# Designing a minibinder against a flavin reductase-like protein

The target was a flavin reductase-like domain-containing protein from Phycisphaeraceae.

Target sequence: MSSILERVPWATWVMTAAHDGQRSGMIVRWVQRCANEPMLISVAVKKCHSLEPLIRDSRGFALNLIDESDRLLLKKFDTYRAPDEHGDPFDALEVSTWATGSPILRRARAAFDCEVVRHLDLEADCELFIGHVLEAKVVTPGG

Starting binder: MTRKERRIERLVRQAYRDYRRGYGDNADAMADYFERYLAWSDNYKNDPDRPELIEAFKEFLKQ

All structures and binding effects described here were computed by a model, and experiments might show something different.

## The two helices and the loop beside the target's strand

The first design made the binder replacements Arg10Val + Asp42Phe. Arg10, in helix 1, had formed a salt bridge with target Glu123. Asp42, in the loop after helix 2, had formed another with target Arg118 and hydrogen-bonded to the backbone of neighbouring His119. The predicted effect was strongly negative, so the starting binder remained the current lead.

Phe42 kept the backbone-to-backbone bond and lay against target Arg118 and Leu120, but both salt bridges disappeared, and binder Gln14 lost hold of target Ala124. Either replacement could have been responsible.

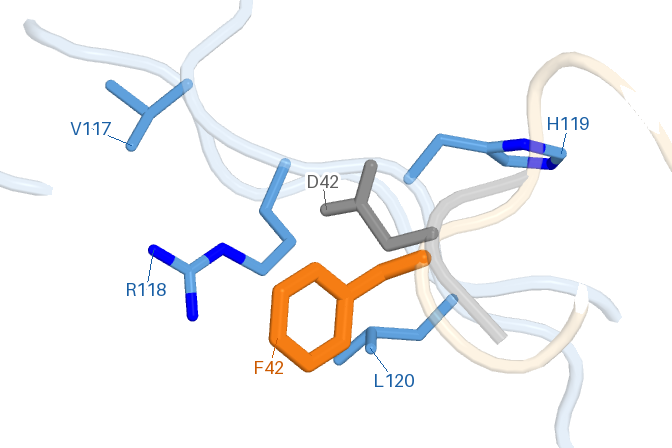
Asp42Phe beside target Arg118, His119 and Leu120, with the old side chain in gray, the new one in orange and target residues in blue. The close-ups each come from a single predicted structure, whose polar contacts are dashed; a bond that most other predictions lack is treated as absent in the text.

Asp18Glu + Tyr33Ile changed both helices. Asp18, in helix 1, had rested against target Lys47, while Tyr33, in helix 2, had touched target Cys48 and Pro83 and hydrogen-bonded to Glu52. This was a far poorer predicted binder than the current lead. It could not be placed reliably on the target, so its contacts were unknown, although isoleucine lacks both the ring and the hydroxyl that Tyr33 had offered.

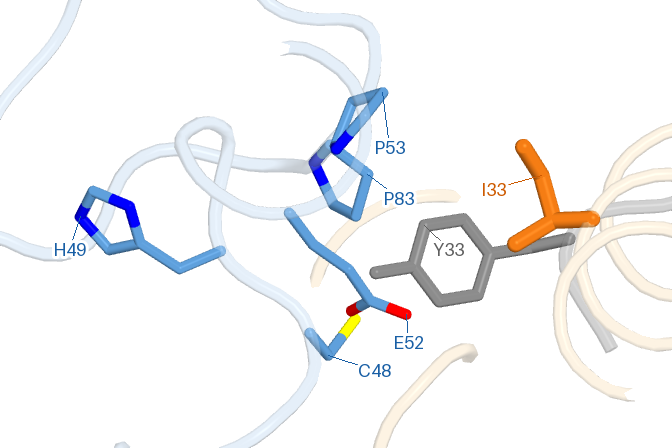
Tyr33Ile with target Cys48, Glu52 and Pro83.

In Gly22Leu + Asp42Trp, larger side chains replaced a helix 1 glycine that had grazed target Tyr80 and Ala82, and the loop aspartate paired with target Arg118. The combination was expected to reduce affinity sharply. No trustworthy complex emerged, leaving crowding at either site as only a guess.

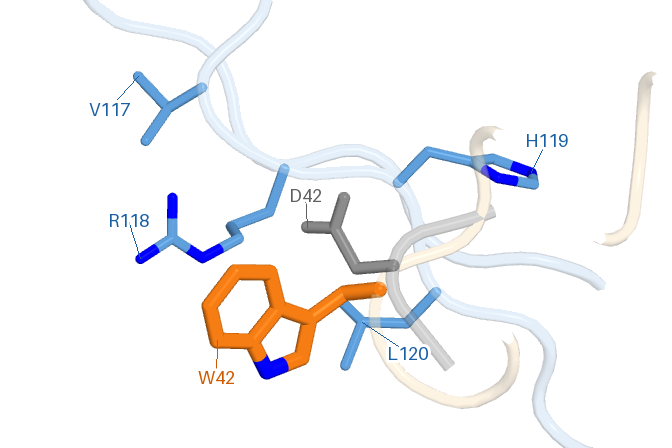
Asp42Trp alongside target Val117 through Leu120.

Next came Trp40Tyr + Ser41Asp. Trp40, at the end of helix 2, had covered target Glu52, Ile55, Arg56, His119 and Phe129, whereas loop residue Ser41 had only brushed target His119, Leu120 and Asp121. Predicted affinity was essentially unchanged, and the pair was not kept.

Tyr40 reached only target Arg56 and His119, while Asp41 hydrogen-bonded to His119 and the backbone of Leu120 and Asp121. Binder Tyr37 switched its hydrogen bond from target Asp121 to Glu127. Gains and losses may have cancelled.

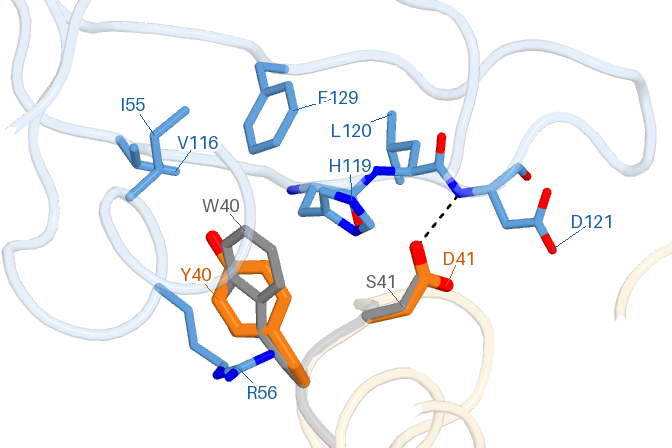
Trp40Tyr + Ser41Asp among target Arg56, His119, Asp121 and Phe129.

Ser41Val + Asp42Tyr altered the loop alone, replacing the lightly engaged serine and the aspartate that had held target Arg118 and His119. By the score, the design was far inferior to the current lead. Its position on the target was uncertain; a branched valine may have suited this loop poorly, but its effect was not isolated.

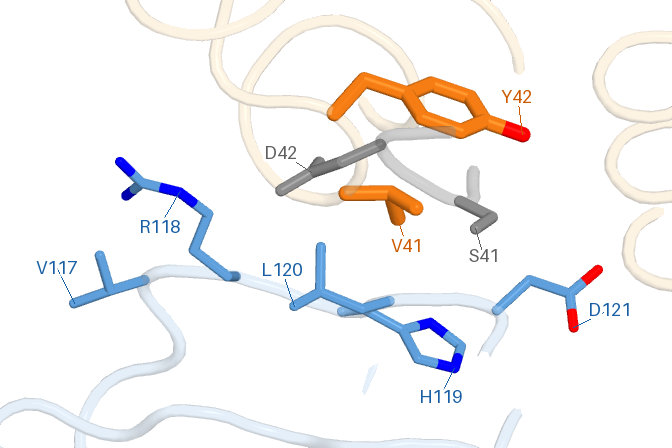
Ser41Val + Asp42Tyr next to target Val117 through Asp121.

Tyr37Phe + Asp42Tyr combined the same aspartate replacement with one in helix 2, where Tyr37 had touched target Glu52 and His119 and hydrogen-bonded to Asp121. The predicted effect was about neutral, and the current lead stayed.

Phe37 still leaned on target His119 and Asp121. Tyr42 hydrogen-bonded to target Arg118 and preserved the backbone pairing with His119. Apparently neither the Tyr37 hydroxyl nor the Asp42 charge was indispensable, which cast more suspicion on Val41 in the preceding design.

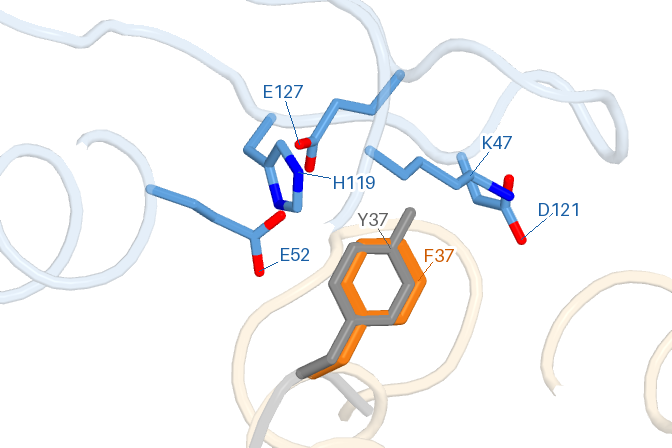
Tyr37Phe near target Glu52, His119 and Asp121.

Asp18Ser + Tyr37Gly shortened the residue beside target Lys47 and removed the ring lying against target Glu52, His119 and Asp121. The result was a poorer predicted binder. Ser18 still touched Lys47, but Gly37 made no lasting contact, and binder Tyr44 moved its hydrogen bond from target Asp121 to Glu123. Since phenylalanine had been tolerated, the missing ring seemed the likelier cause, perhaps compounded by glycine's tendency to loosen a helix.

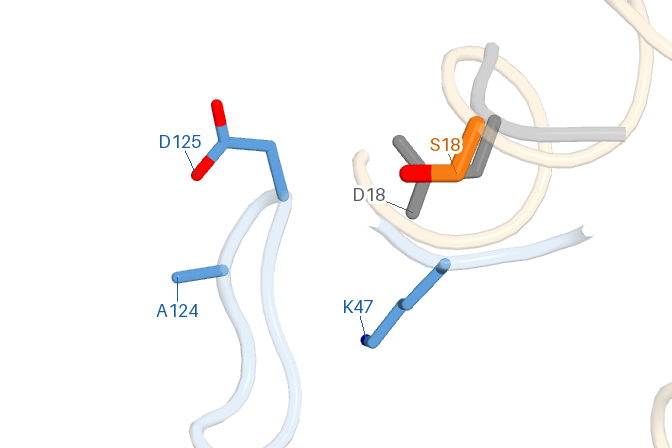
Asp18Ser with target Lys47, Ala124 and Asp125.

## The surfaces around target Lys47 and Arg56

Asp18Gly + Arg21Tyr changed helix 1 residues that had met target Lys47 and Tyr80, respectively. A large reduction in affinity was expected. The model gave no dependable arrangement of the two proteins, so contacts could not explain the result.

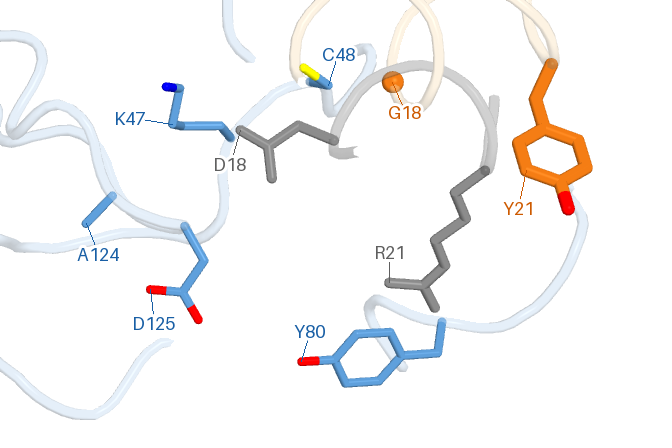
Asp18Gly + Arg21Tyr near target Lys47, Cys48 and Tyr80.

Asp18Glu + Arg36Lys preserved both charges. Asp18 had touched target Lys47, and Arg36, in helix 2, had sat close to the similarly positive target Arg56. The pair was expected to enhance affinity, and this design became the current lead.

The longer Glu18 reached a salt bridge with target Lys46 and touched Asp125 as well as Lys47. Lys36 settled against target Arg56, although binder Arg21 now lay near the like charge of Lys46. Better reach, an easier fit beside Arg56, or both could account for the gain. In hindsight, Tyr33Ile looked the likelier liability in the earlier design containing Glu18.

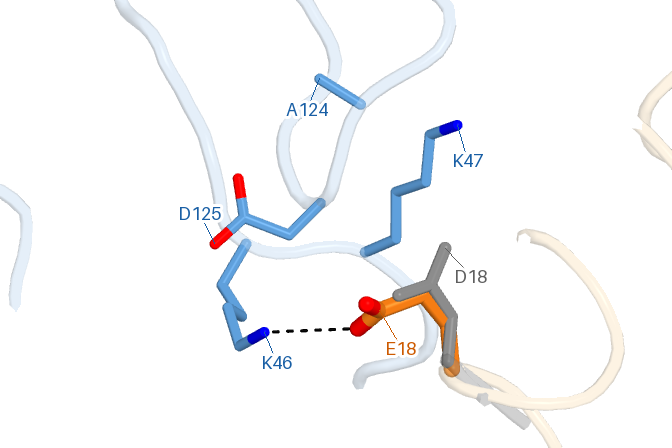
Asp18Glu beside target Lys46, Lys47 and Asp125.

On this background, Trp40Gly + Ser41Asp replaced the ring covering target Ile55, Arg56, His119 and Phe129, and a serine now hydrogen-bonded to the backbone of target Asp121. The predicted effect was strongly negative, and the binding geometry was unresolved. Asp41 had been tolerated next to tyrosine, so losing the aromatic side chain probably mattered most.

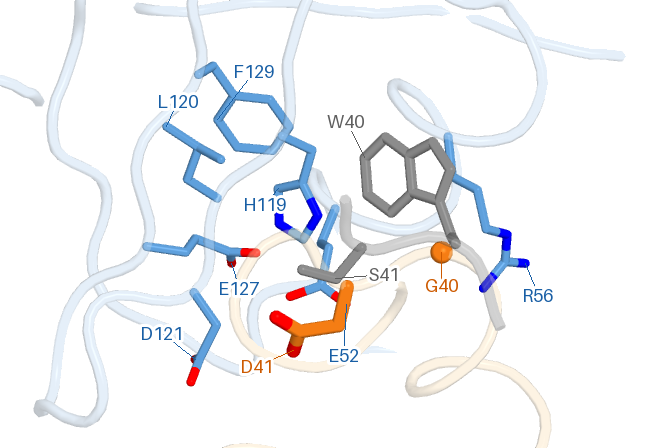
Trp40Gly + Ser41Asp laid onto the earlier design's pose, with target Arg56, His119, Asp121 and Phe129.

Gln14Arg + Gly22Phe returned to helix 1. Gln14 had hydrogen-bonded to the backbone of target Ala124, and Gly22 had skimmed target Tyr80, Ala82 and Asp84. This made a much poorer predicted binder than the current lead.

Phe22 gained contact with target Cys48, Ala82 and Pro83, but Arg14 touched Ala124 without the hydrogen bond, and binder Glu18 lost target Lys46 and Asp125. The added bulk may have nudged helix 1 away from its polar partners.

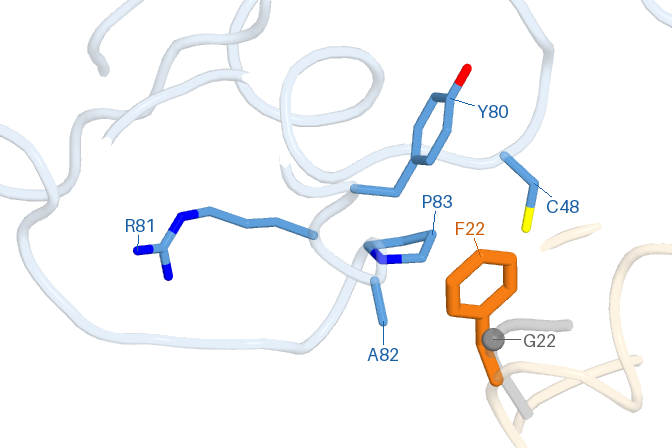
Gly22Phe among target Cys48, Tyr80, Ala82 and Pro83.

## The binder's aromatic residues

Tyr37Gly + Trp40Tyr changed two helix 2 rings that shared target His119, with Tyr37 also bonded to target Asp121 and Trp40 extending to Ile55, Arg56 and Phe129. The design was far inferior by the score.

Tyr40 retained target Arg56, His119 and Phe129, whereas Gly37 held nothing steadily. Binder Tyr33 lost its packing against target Glu52, and binder Tyr44 again exchanged target Asp121 for Glu123. That recurring shift suggested that the ring at 37 helped organize its neighbours.

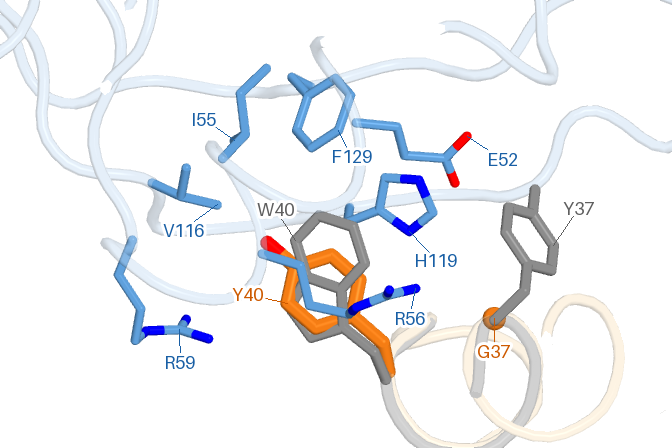
Tyr37Gly + Trp40Tyr with target Glu52, Arg56, His119 and Phe129.

Tyr19Arg + Ser41Ala removed a helix 1 ring that had rested on target Cys48 and the serine bonded to the backbone of target Asp121. Affinity was expected to fall steeply. With no reliable complex to inspect, either an extra positive charge near target Lys47 or the lost serine hydroxyl remained a possible cause.

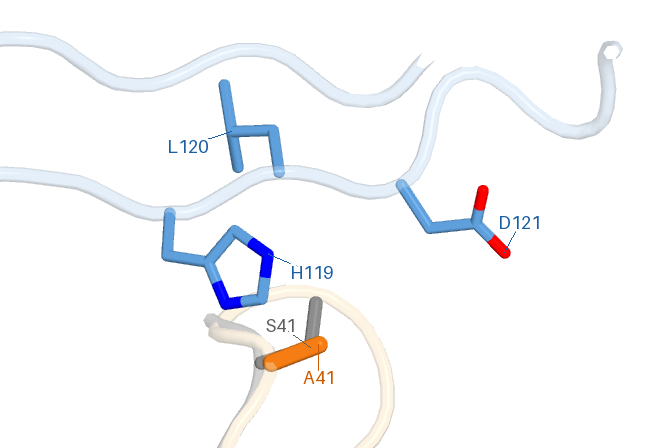
Ser41Ala beside target His119, Leu120 and Asp121.

In Tyr23Phe + Trp40Tyr, both positions stayed aromatic. Tyr23, in helix 1, had touched target Pro83 and Asp84, and Trp40 had covered target Ile55, Arg56, His119 and Phe129. The predicted effect was positive, and both replacements were carried into the current lead.

Phe23 lay against target Cys48 and Pro83, trading an acidic neighbour for a less polar one that plausibly suited a bare phenyl ring. Tyr40 kept the tryptophan's partners except Ile55. Neither replacement was tested alone, so the credit could not be divided.

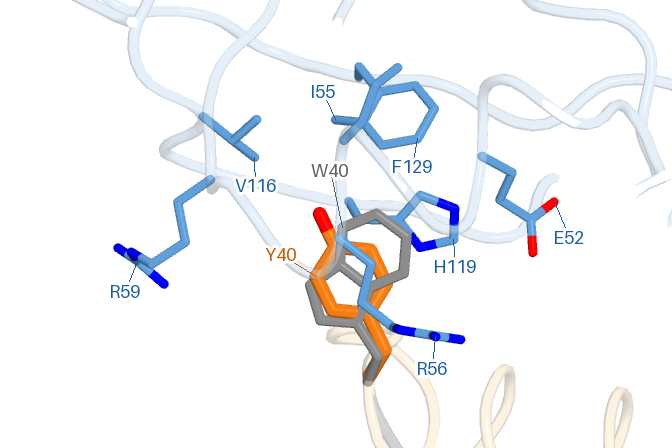
Trp40Tyr near target Ile55, Arg56, His119 and Phe129.

## The target's stretch from His119 to Asp125

Gln14Thr + Arg21Tyr replaced helix 1 residues touching target Ala124 and Tyr80, respectively. The design was inferior to the current lead by the score. Thr14 still met Ala124, but Tyr21 hardly reached Tyr80, and binder Lys36 parted from target Arg56. Those losses may have contributed, though they offered no firm explanation.

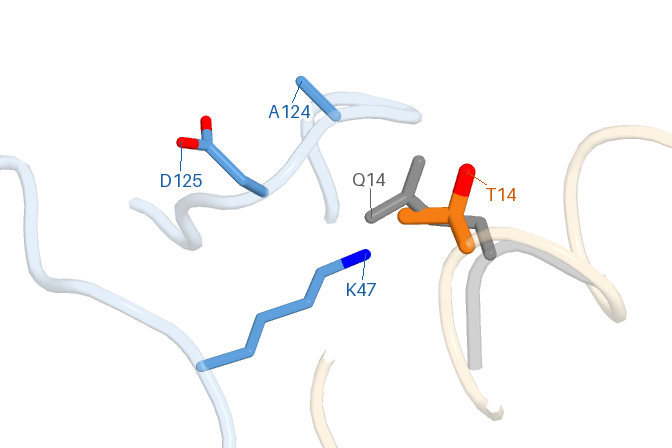
Gln14Thr with target Lys47, Ala124 and Asp125.

Tyr40Trp + Ser41Asp restored tryptophan where Tyr40 had met target Arg56, His119 and Phe129, and replaced a serine bonded to target His119 and the Asp121 backbone. Together they were expected to reduce affinity.

Trp40 kept the same partners and Asp41 made equivalent hydrogen bonds, so local contacts did not explain the decline. Farther away, binder Glu18 moved its salt bridge from target Lys46 to Lys47 and lost Asp125, while binder Tyr19 and Tyr33 picked up target His49. The whole binder may have seated differently.

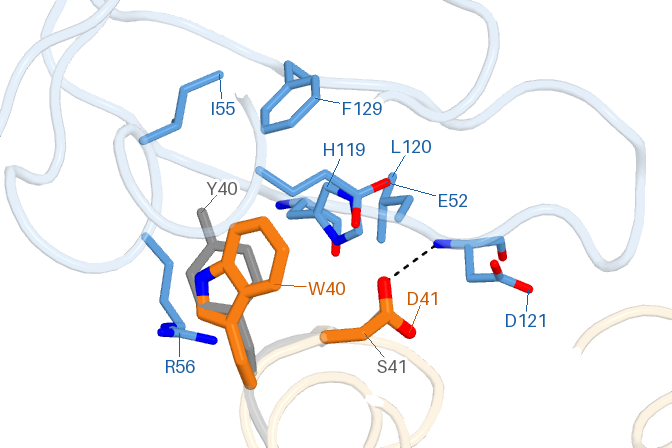
Tyr40Trp + Ser41Asp among target Arg56, His119, Asp121 and Phe129.

Glu18Ile + Arg21Lys changed the glutamate paired with target Lys46 and the arginine that had touched target Tyr80 close to that same lysine. Predicted affinity stayed about level, and the current lead was retained.

Ile18 touched only target Lys47, Lys21 scarcely met Tyr80, and binder Lys36 lost target Arg56. Relief of the repulsion between binder Arg21 and target Lys46 may have offset the missing salt bridge.

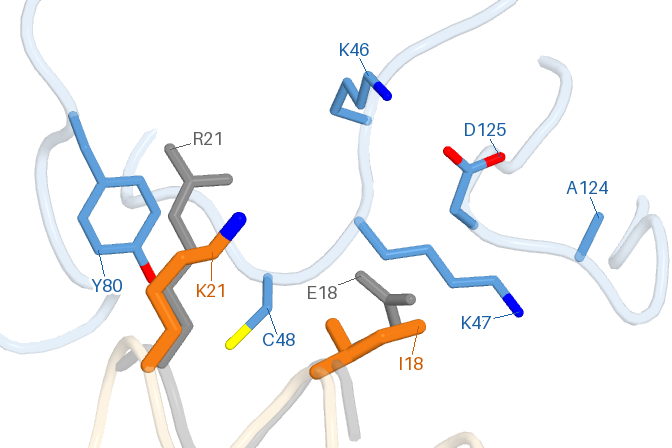
Glu18Ile + Arg21Lys near target Lys46, Lys47, Tyr80 and Asp125.

Gln14Glu + Asn43Lys put charges in place of two amides. Gln14 had touched target Ala124, while loop residue Asn43 had nestled against target Leu120 and Asp121, hydrogen-bonding to the latter's backbone. This was a far poorer predicted binder, with no convincing placement on the target. Glu14 might have been repelled by target Glu123 and Asp125, or lysine might have fitted the asparagine's niche badly.

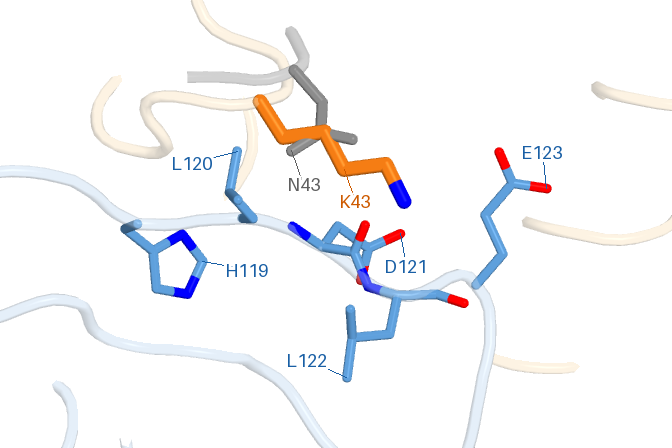
Asn43Lys laid onto the earlier design's pose, with target Leu120, Asp121 and Glu123.

## The interface as a whole

The best design overall carried Asp18Glu + Tyr23Phe + Arg36Lys + Trp40Tyr. It was a far better predicted binder than the start, and its interface was modelled with confidence.

Final binder: MTRKERRIERLVRQAYREYRRGFGDNADAMADYFEKYLAYSDNYKNDPDRPELIEAFKEFLKQ

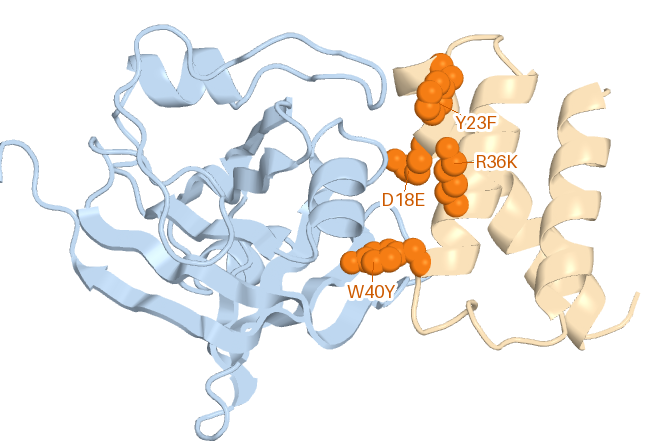
The whole final complex, with the target in pale blue, the binder in pale orange and side chains that differ from the start as orange spheres.

The predictions favored an aromatic binder face, refined by conservative replacements. Tyr19, Phe23 and Tyr33 gathered around target Cys48, the latter two also covering Pro83. Rings at binder positions 37 and 40 met target His119, with tyrosine or phenylalanine tolerated at 37, and Tyr40 extending to target Arg56 and Phe129.

In the binder's loop, they favored polar residues, Ser41, Asp42, Asn43 and Tyr44, bonding along target Arg118 to Asp121, often through its backbone. Elsewhere, the preferred binder placed Arg7 and Leu11 against target Glu123, neutral Gln14 against Ala124 and Lys36 beside Arg56. Its Glu18 reached target Lys46, although isoleucine served about equally well when accompanied by Lys21.

Because replacements came in pairs, the cautions remained inferences. The predictions disfavored designs with glycine at binder positions 18, 37 or 40, no ring at 19 or 33, bulk at 22, tyrosine at 21 or a nonpolar residue at 41, as well as those that replaced Arg10, Gln14 or Asn43. On this target, they favored keeping the rings and the loop's hydrogen bonds while making small adjustments to side-chain reach and polarity.